The target is the DUF3859 domain-containing protein from Betaproteobacteria, possibly one domain of it, numbered sequentially: MRYQALLQVVGFWLLASSCAEAAAPISPPTGAVVRYGLCAQRDRVSYTQPQSTAGYATTGLLQLSETTTDVPLRKGVGFGFVWKANNLPARPVVTYRVEHPSITRPDGVTLDHFEEDLQEDSVNGSIETIDCYILSEDHELVPGQWTLSVFFRGSLLAKKIFRVYESKL
The starting binder is a nanobody (VHH), also numbered sequentially along its chain: QVQLQESGGGLVQAGGSLRLSCKASGILISLYVMTWYRQAPGKERELVALINRHGRAATVDSVKGRFTISRDNVQNTVYLEMNNLKPEDTAVYYCNARNEVTLASYWGQGTQVTVSS

Here is the predicted structure of the unmutated complex.
Amino acid sequence: MRYQALLQVVGFWLLASSCAEAAAPISPPTGAVVRYGLCAQRDRVSYTQPQSTAGYATTGLLQLSETTTDVPLRKGVGFGFVWKANNLPARPVVTYRVEHPSITRPDGVTLDHFEEDLQEDSVNGSIETIDCYILSEDHELVPGQWTLSVFFRGSLLAKKIFRVYESKL
Amino acid sequence: QVQLQESGGGLVQAGGSLRLSCKASGILISLYVMTWYRQAPGKERELVALINRHGRAATVDSVKGRFTISRDNVQNTVYLEMNNLKPEDTAVYYCNARNEVTLASYWGQGTQVTVSS
Repeated sequence: MRYQALLQVVGFWLLASSCAEAAAPISPPTGAVVRYGLCAQRDRVSYTQPQSTAGYATTGLLQLSETTTDVPLRKGVGFGFVWKANNLPARPVVTYRVEHPSITRPDGVTLDHFEEDLQEDSVNGSIETIDCYILSEDHELVPGQWTLSVFFRGSLLAKKIFRVYESKL
Repeated sequence: QVQLQESGGGLVQAGGSLRLSCKASGILISLYVMTWYRQAPGKERELVALINRHGRAATVDSVKGRFTISRDNVQNTVYLEMNNLKPEDTAVYYCNARNEVTLASYWGQGTQVTVSS
């Protein structure tokens, strides 16, 4: 009986996958980074995100400060960008991807990236918003290249490469 | 003109519950980080809960498990569900909206919550 309901759930997936020709926008989605740099997060609160490199995530009030791709390796330092996109549906889900040097969490999981789906709200097909990564845990303090990217349905909207460096002298 | 109007405060016995609402006009809250703060007499305003544009929500540790922030972008309203209230939760509760791109920030006038022991 319950496995017959699973067949109906699979059927709903197929119907959703075969939703007739969710027509691509007349123009493809386009995007760009419009500002970037160090990023502060105020009024920080944590939420569960087991797939992230920190094993949790934080939310708060984001604000860009110094325009740079050179990021000091220090807990609490953030970096990211304001990005803009056009030709999006009204309530798009975008994928935020963080690629980084290999990091091993305290639970033994080793990661070199993670992704998070983000609900957005466009205005007349356009978005302009901020996304940042905050170095939150000691196990994340590994120098090297960090790449932040935003995708919509596999198409790149924004990308920026940062260098996290060990600050000496 | 942008306005944030809090409601739902009042007097409640310890262990009780309240639901605060913050109705916005003049902005679309879907474009804002929405935050609840509180201020007790003689103290500085402090963060209680935040919900970002993506619907990611969290509270400060002192109210974790008791308070829940949520948003209804269709009704242009943010909520704070407060359960198992304690006398220490007595404060004026303020709603804030901040656009992280433009840095625009708006405050409500506040609603009083009083928890009697």
Every structure and effect described here is computed by a prediction model, not measured, and real binding may differ.

## Round 1: L50I

Problem: L50 sits in the binder's CDR2, where its greasy side chain rests against T59, G60 and L61 of the target. What does the swap L50I do, keeping the size but moving the branch?

Solution: Predicted affinity is essentially unchanged, so the running best keeps L50. I50 still touches G60 and L61 but trades T59 for V45. Elsewhere, the binder's Y37 loses some contact with target D43, and N52 loses its hydrogen bond to target T59. Isoleucine is as greasy as leucine, which probably explains the small effect.

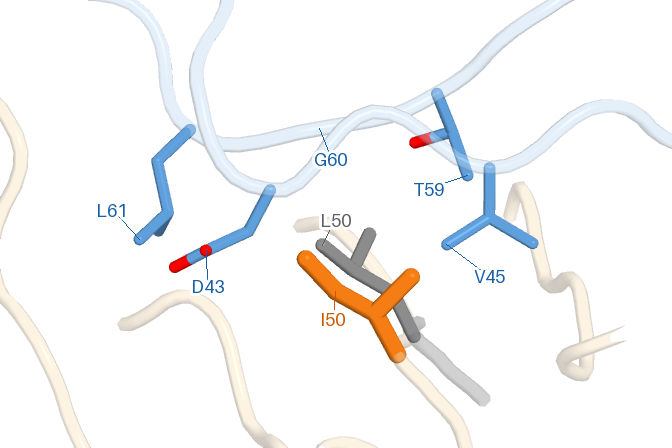
Close-up of L50I with the old side chain in gray, the new one in orange and target residues D43, V45, T59, G60 and L61 in blue. The close-ups each come from a single predicted structure, whose polar contacts are dashed; a bond that most other predictions lack is treated as absent in the text.

## Round 2: H54Y

Problem: H54, also in CDR2, lies against target L118 and E120, and its side chain hydrogen-bonds to the backbone of Q119. Can a larger aromatic ring, H54Y, do better?

Solution: The modelled interface neither improves nor deteriorates to any real degree, and H54 stays. Y54 keeps L118 and E120, adds contact with D131, and hydrogen-bonds to both E120 and D131. The bond to Q119 is gone, and the binder's L50 loses its contact with L61. The likeliest reading is that gains and losses roughly cancel.

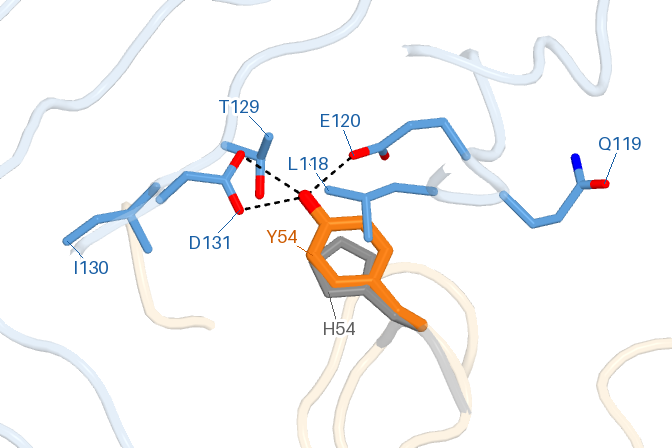
Close-up of H54Y, with the old binder laid onto the new pose and target residues L118, Q119, E120, T129, I130 and D131 shown.

## Round 3: A58F

Problem: A58, near the end of CDR2, makes a small greasy contact with target V45. Does A58F, which puts a big aromatic ring there, gain from the extra surface?

Solution: The swap comes out behind in the prediction, and A58 is kept. F58 touches Y47 as well as V45, and the binder's R53 gains contact with T129. Yet Y37 loses contact with D43, and H54 loses its hydrogen bond to the backbone of Q119. Bulk at this spot may disturb its neighbors more than it helps.

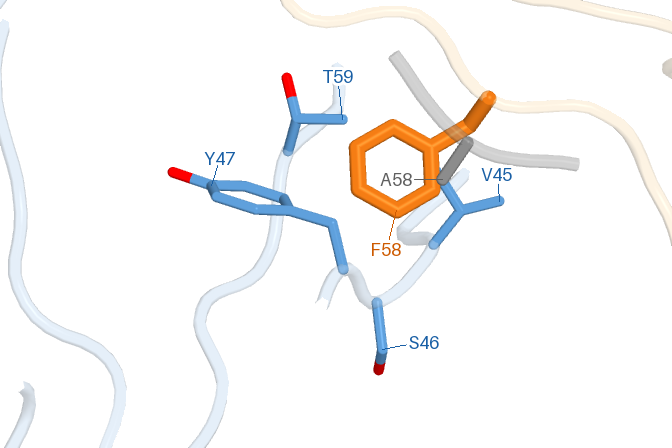
Close-up of A58F with target residues V45, S46, Y47 and T59.

## Round 4: A58K

Problem: The same A58, still touching V45, can instead become a long, positively charged residue. How does A58K fare?

Solution: This swap is predicted to impair binding, so alanine remains in the running best. K58 touches only V45, with no new partner for its charge. R53 again gains contact with T129, while Y37 loses both its hydrogen bond and its other contact with D43, and H54 again loses its bond to Q119. As with phenylalanine, the larger side chain is a plausible culprit.

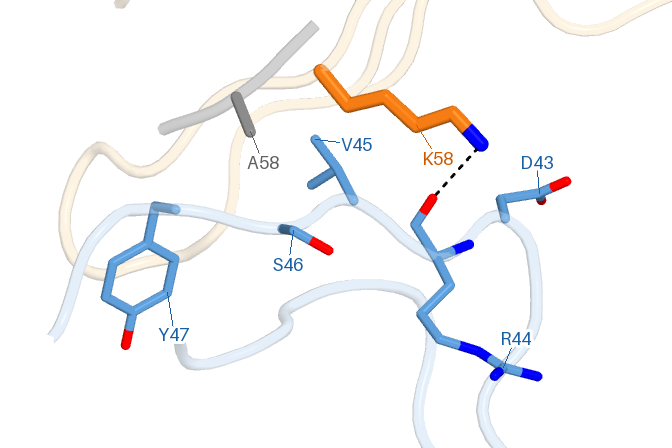
Close-up of A58K with target residues D43, R44, V45, S46 and Y47.

## Round 5: R98Y

Problem: R98, in the binder's CDR3, touches target L61 and hydrogen-bonds to Q63, but its positive charge lies close to that of target R42. What happens with R98Y, which removes the charge and brings in an aromatic ring?

Solution: Predicted affinity increases, and Y98 is carried forward. The tyrosine still covers L61 and swaps the bond to Q63 for one to the backbone of L62. Relief from the repulsion between like charges probably contributes.

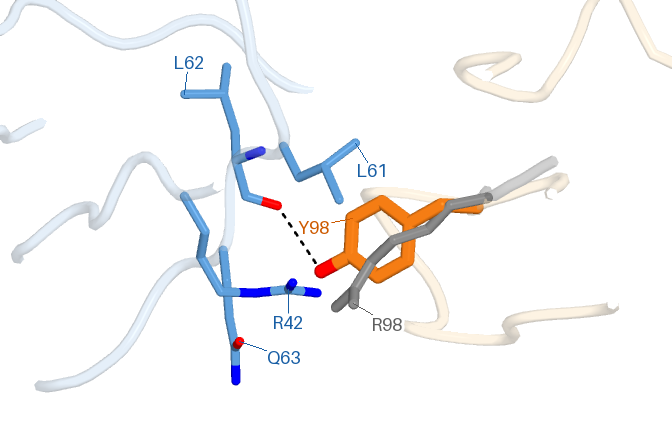
Close-up of R98Y with target residues R42, L61, L62 and Q63.

## Round 6: S30R

Problem: S30, in CDR1, touches target D121, an acidic residue. Would a positive charge, S30R, make more of it?

Solution: The prediction shows no meaningful difference, and S30 stays. R30 still touches D121, but no salt bridge appears in the model, and the binder's H54 loses a hydrogen bond to E120. The opposite charge seems to buy little here.

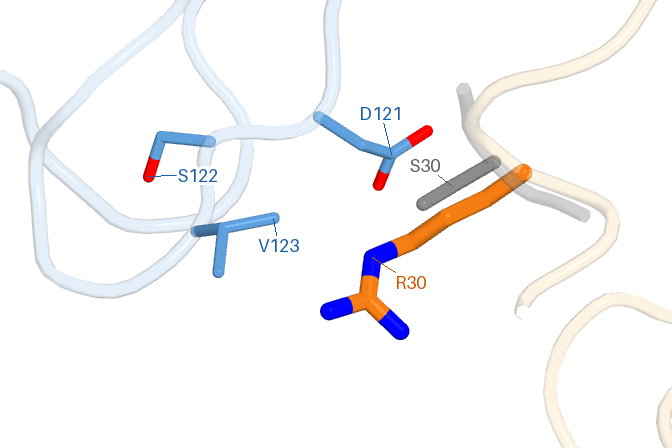
Close-up of S30R with target residues D121, S122 and V123.

## Round 7: L50F

Problem: In the running best, L50 touches target T59, G60 and L61. Is there room for an aromatic ring, as in L50F?

Solution: The modelled interface deteriorates, and L50 is retained. F50 meets V45, T59 and G60 but no longer L61. A rigid, bulkier ring may suit this patch less well than a leucine-sized side chain.

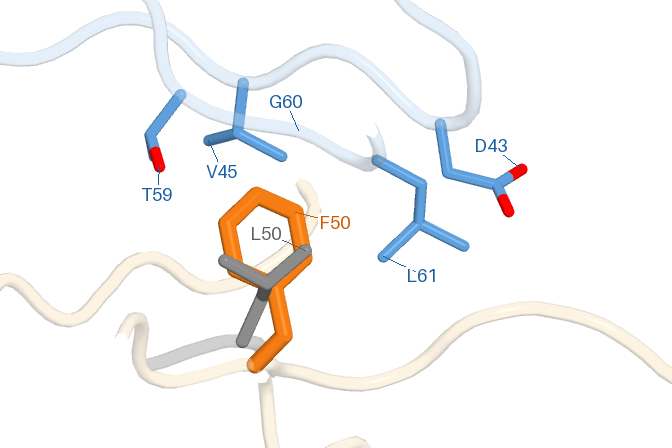
Close-up of L50F with target residues D43, V45, T59, G60 and L61.

## Round 8: N52S

Problem: N52, in CDR2, hydrogen-bonds to the target's T59. How much does that bond matter if N52S shortens the side chain?

Solution: Very little, it seems: predicted affinity holds steady, and N52 remains. S52 has only a marginal contact with T59 and no hydrogen bond. This single polar contact is probably a minor part of the modelled interface.

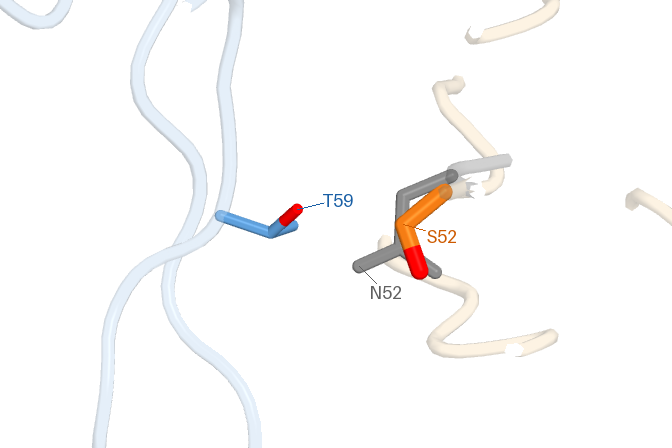
Close-up of N52S with target residue T59.

## Round 9: Y98L

Problem: Y98 covers target L61 and hydrogen-bonds to the backbone of L62. Is the greasy contact enough by itself, as Y98L would test?

Solution: The swap falls far behind in the prediction, and Y98 stays. L98 still touches L61 but cannot make the hydrogen bond, and the binder's Y37 loses contact with D43. The missing polar group and aromatic ring are the likely cost, though this swap can't separate them.

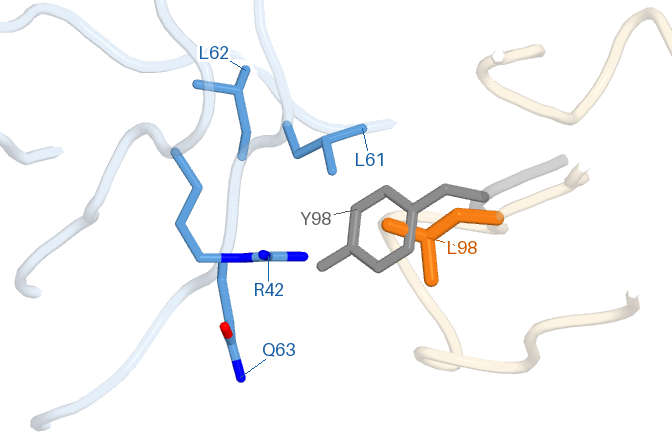
Close-up of Y98L with target residues R42, L61, L62 and Q63.

## Round 10: E100S

Problem: E100, in CDR3, touches target L62 and I130, and its side chain hydrogen-bonds to the backbone of L62. What if E100S removes the negative charge but keeps a polar group?

Solution: Binding is predicted to improve, so S100 joins Y98 in the running best. The serine keeps every one of those contacts, while the binder's L50 shifts from L61 to V45. The contacts alone don't explain the gain; one possibility is that a charge is costly beside two greasy residues.

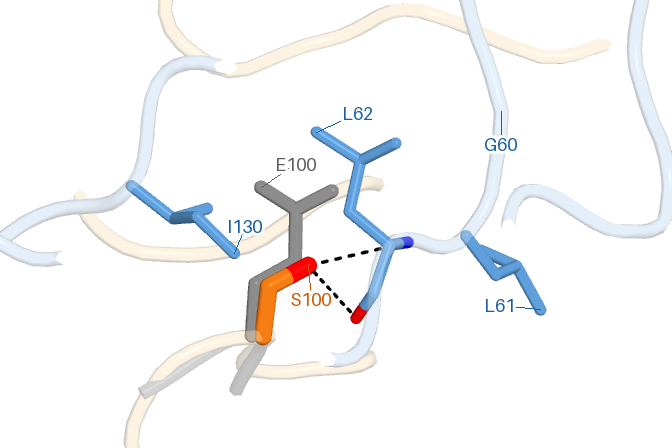
Close-up of E100S with target residues G60, L61, L62 and I130.

## Round 11: T59V

Problem: The binder has its own T59, at the end of CDR2, which only grazes target V45. Does the greasier T59V strengthen that contact?

Solution: No change worth noting is predicted, and the binder's T59 is kept. V59 grazes V45 just as lightly, so the side chain is probably too marginal to matter much.

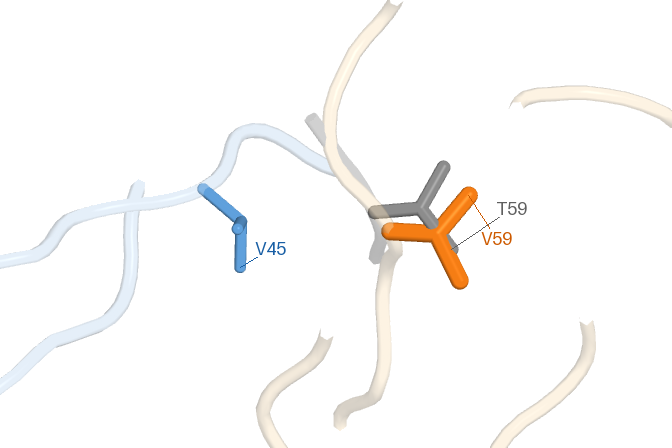
Close-up of T59V with target residue V45.

## Round 12: R56K

Problem: R56, in CDR2, touches target Y47, forms a salt bridge with E116 and hydrogen-bonds to the backbone of D117. Can R56K, with the same charge, stand in?

Solution: It can, as far as the model tells: the two are about level, and R56 stays. K56 keeps Y47 and the salt bridge but loses the bond to D117, while the binder's R53 gains one to the backbone of D121. The retained positive charge likely matters most.

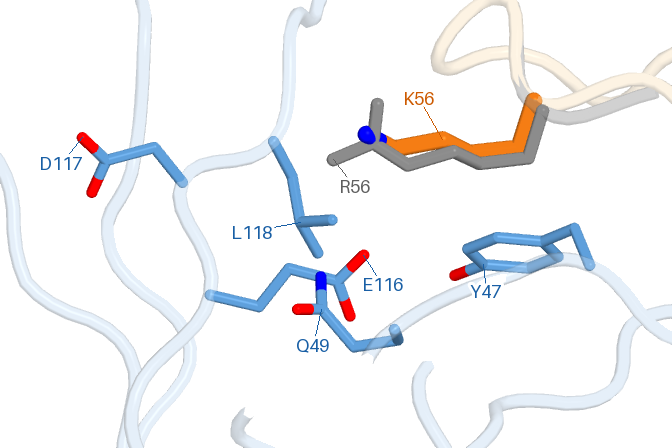
Close-up of R56K with target residues Y47, Q49, E116, D117 and L118.

## Round 13: L50I

Problem: L50 now touches V45, T59 and G60 of the target. Does L50I behave differently with Y98 and S100 in place?

Solution: Again predicted affinity barely moves, and leucine is kept. I50 touches the same three residues, as might be expected from two side chains so alike in size and greasiness.

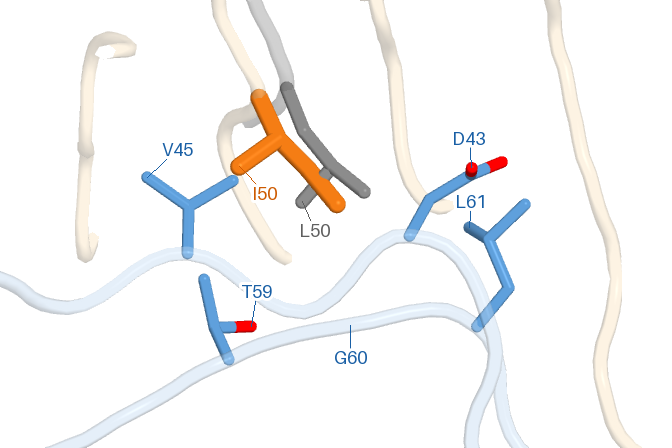
Close-up of L50I with target residues D43, V45, T59, G60 and L61.

## Round 14: H54K

Problem: H54 rests against target L118 and E120 and hydrogen-bonds to the backbone of Q119, with acidic residues nearby. Does a full positive charge, H54K, pay off?

Solution: Predicted affinity decreases, and H54 remains. K54 does form a salt bridge with D131 and touches Y96 and L118, but it gives up E120 and Q119. Around it, L47 gains V45, L50 trades V45 for L61, N73 gains a hydrogen bond to D121, and R56 loses its bond to D117. The new salt bridge apparently doesn't repay the losses.

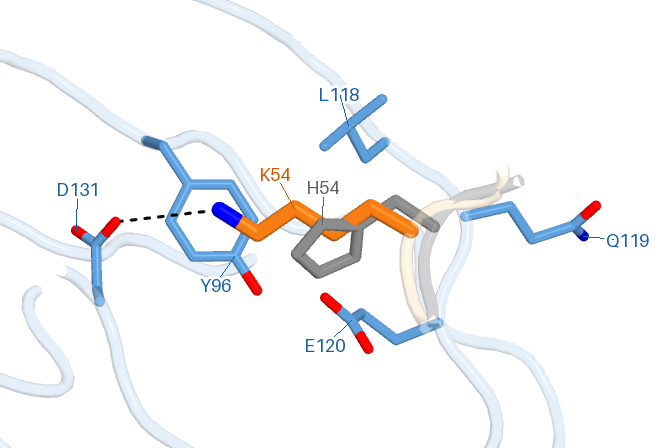
Close-up of H54K with target residues Y96, L118, Q119, E120 and D131.

## Round 15: S100N

Problem: S100 touches target L62 and I130 and hydrogen-bonds to the backbone of L62. Would another uncharged polar residue, S100N, serve as well?

Solution: The two come out about even, and S100 stays. N100 reproduces all the same contacts, which fits the idea that a neutral polar side chain is what suits this spot.

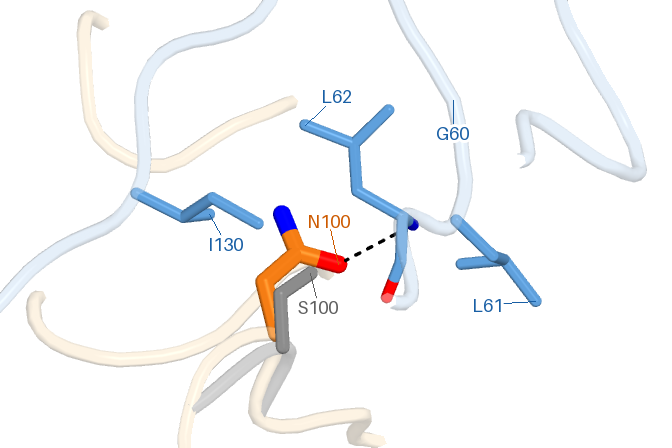
Close-up of S100N with target residues G60, L61, L62 and I130.

## Round 16: Y98R

Problem: Y98 covers target L61 and bonds to the backbone of L62. What does Y98R, a return to the starting residue, do now that position 100 is serine?

Solution: The modelled interface deteriorates badly, and Y98 is kept. R98 still touches L61, but it loses the bond to L62 and again sits near the like charge of R42, while S100 loses contact with I130. That repulsion is a likely part of the cost.

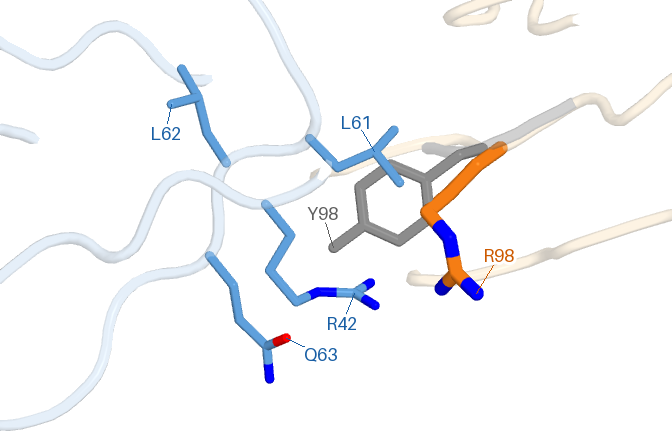
Close-up of Y98R with target residues R42, L61, L62 and Q63.

## What this target wants from a binder

The overall best carries two swaps, R98Y and E100S, and is predicted to bind far better than the start: QVQLQESGGGLVQAGGSLRLSCKASGILISLYVMTWYRQAPGKERELVALINRHGRAATVDSVKGRFTISRDNVQNTVYLEMNNLKPEDTAVYYCNAYNSVTLASYWGQGTQVTVSS

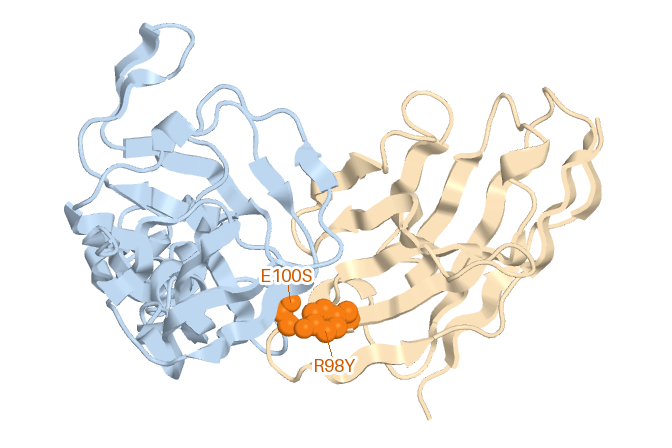
The whole final complex, with the target in pale blue, the binder in pale orange and the side chains that differ from the start as orange spheres.

The predictions favor putting the most care into CDR3. Position 98 wants an aromatic side chain that can also hydrogen-bond, reaching L61 and L62; avoid a positive charge near R42, and don't count on grease alone. Position 100 favors a small, neutral polar residue beside L62 and I130, with serine and asparagine about equal and glutamate behind.

In CDR2, position 50 accepts leucine or isoleucine but not phenylalanine, and position 58 favors alanine over either larger residue tried. Position 54 tolerates histidine or tyrosine, while lysine is predicted to cost affinity despite its salt bridge. Position 56 works with either arginine or lysine, opposite E116. Positions 30, 52 and 59 look forgiving of the single swap tried at each.

R53, V101 and L103 also touch the target in the model, but they were never varied, so their importance remains open.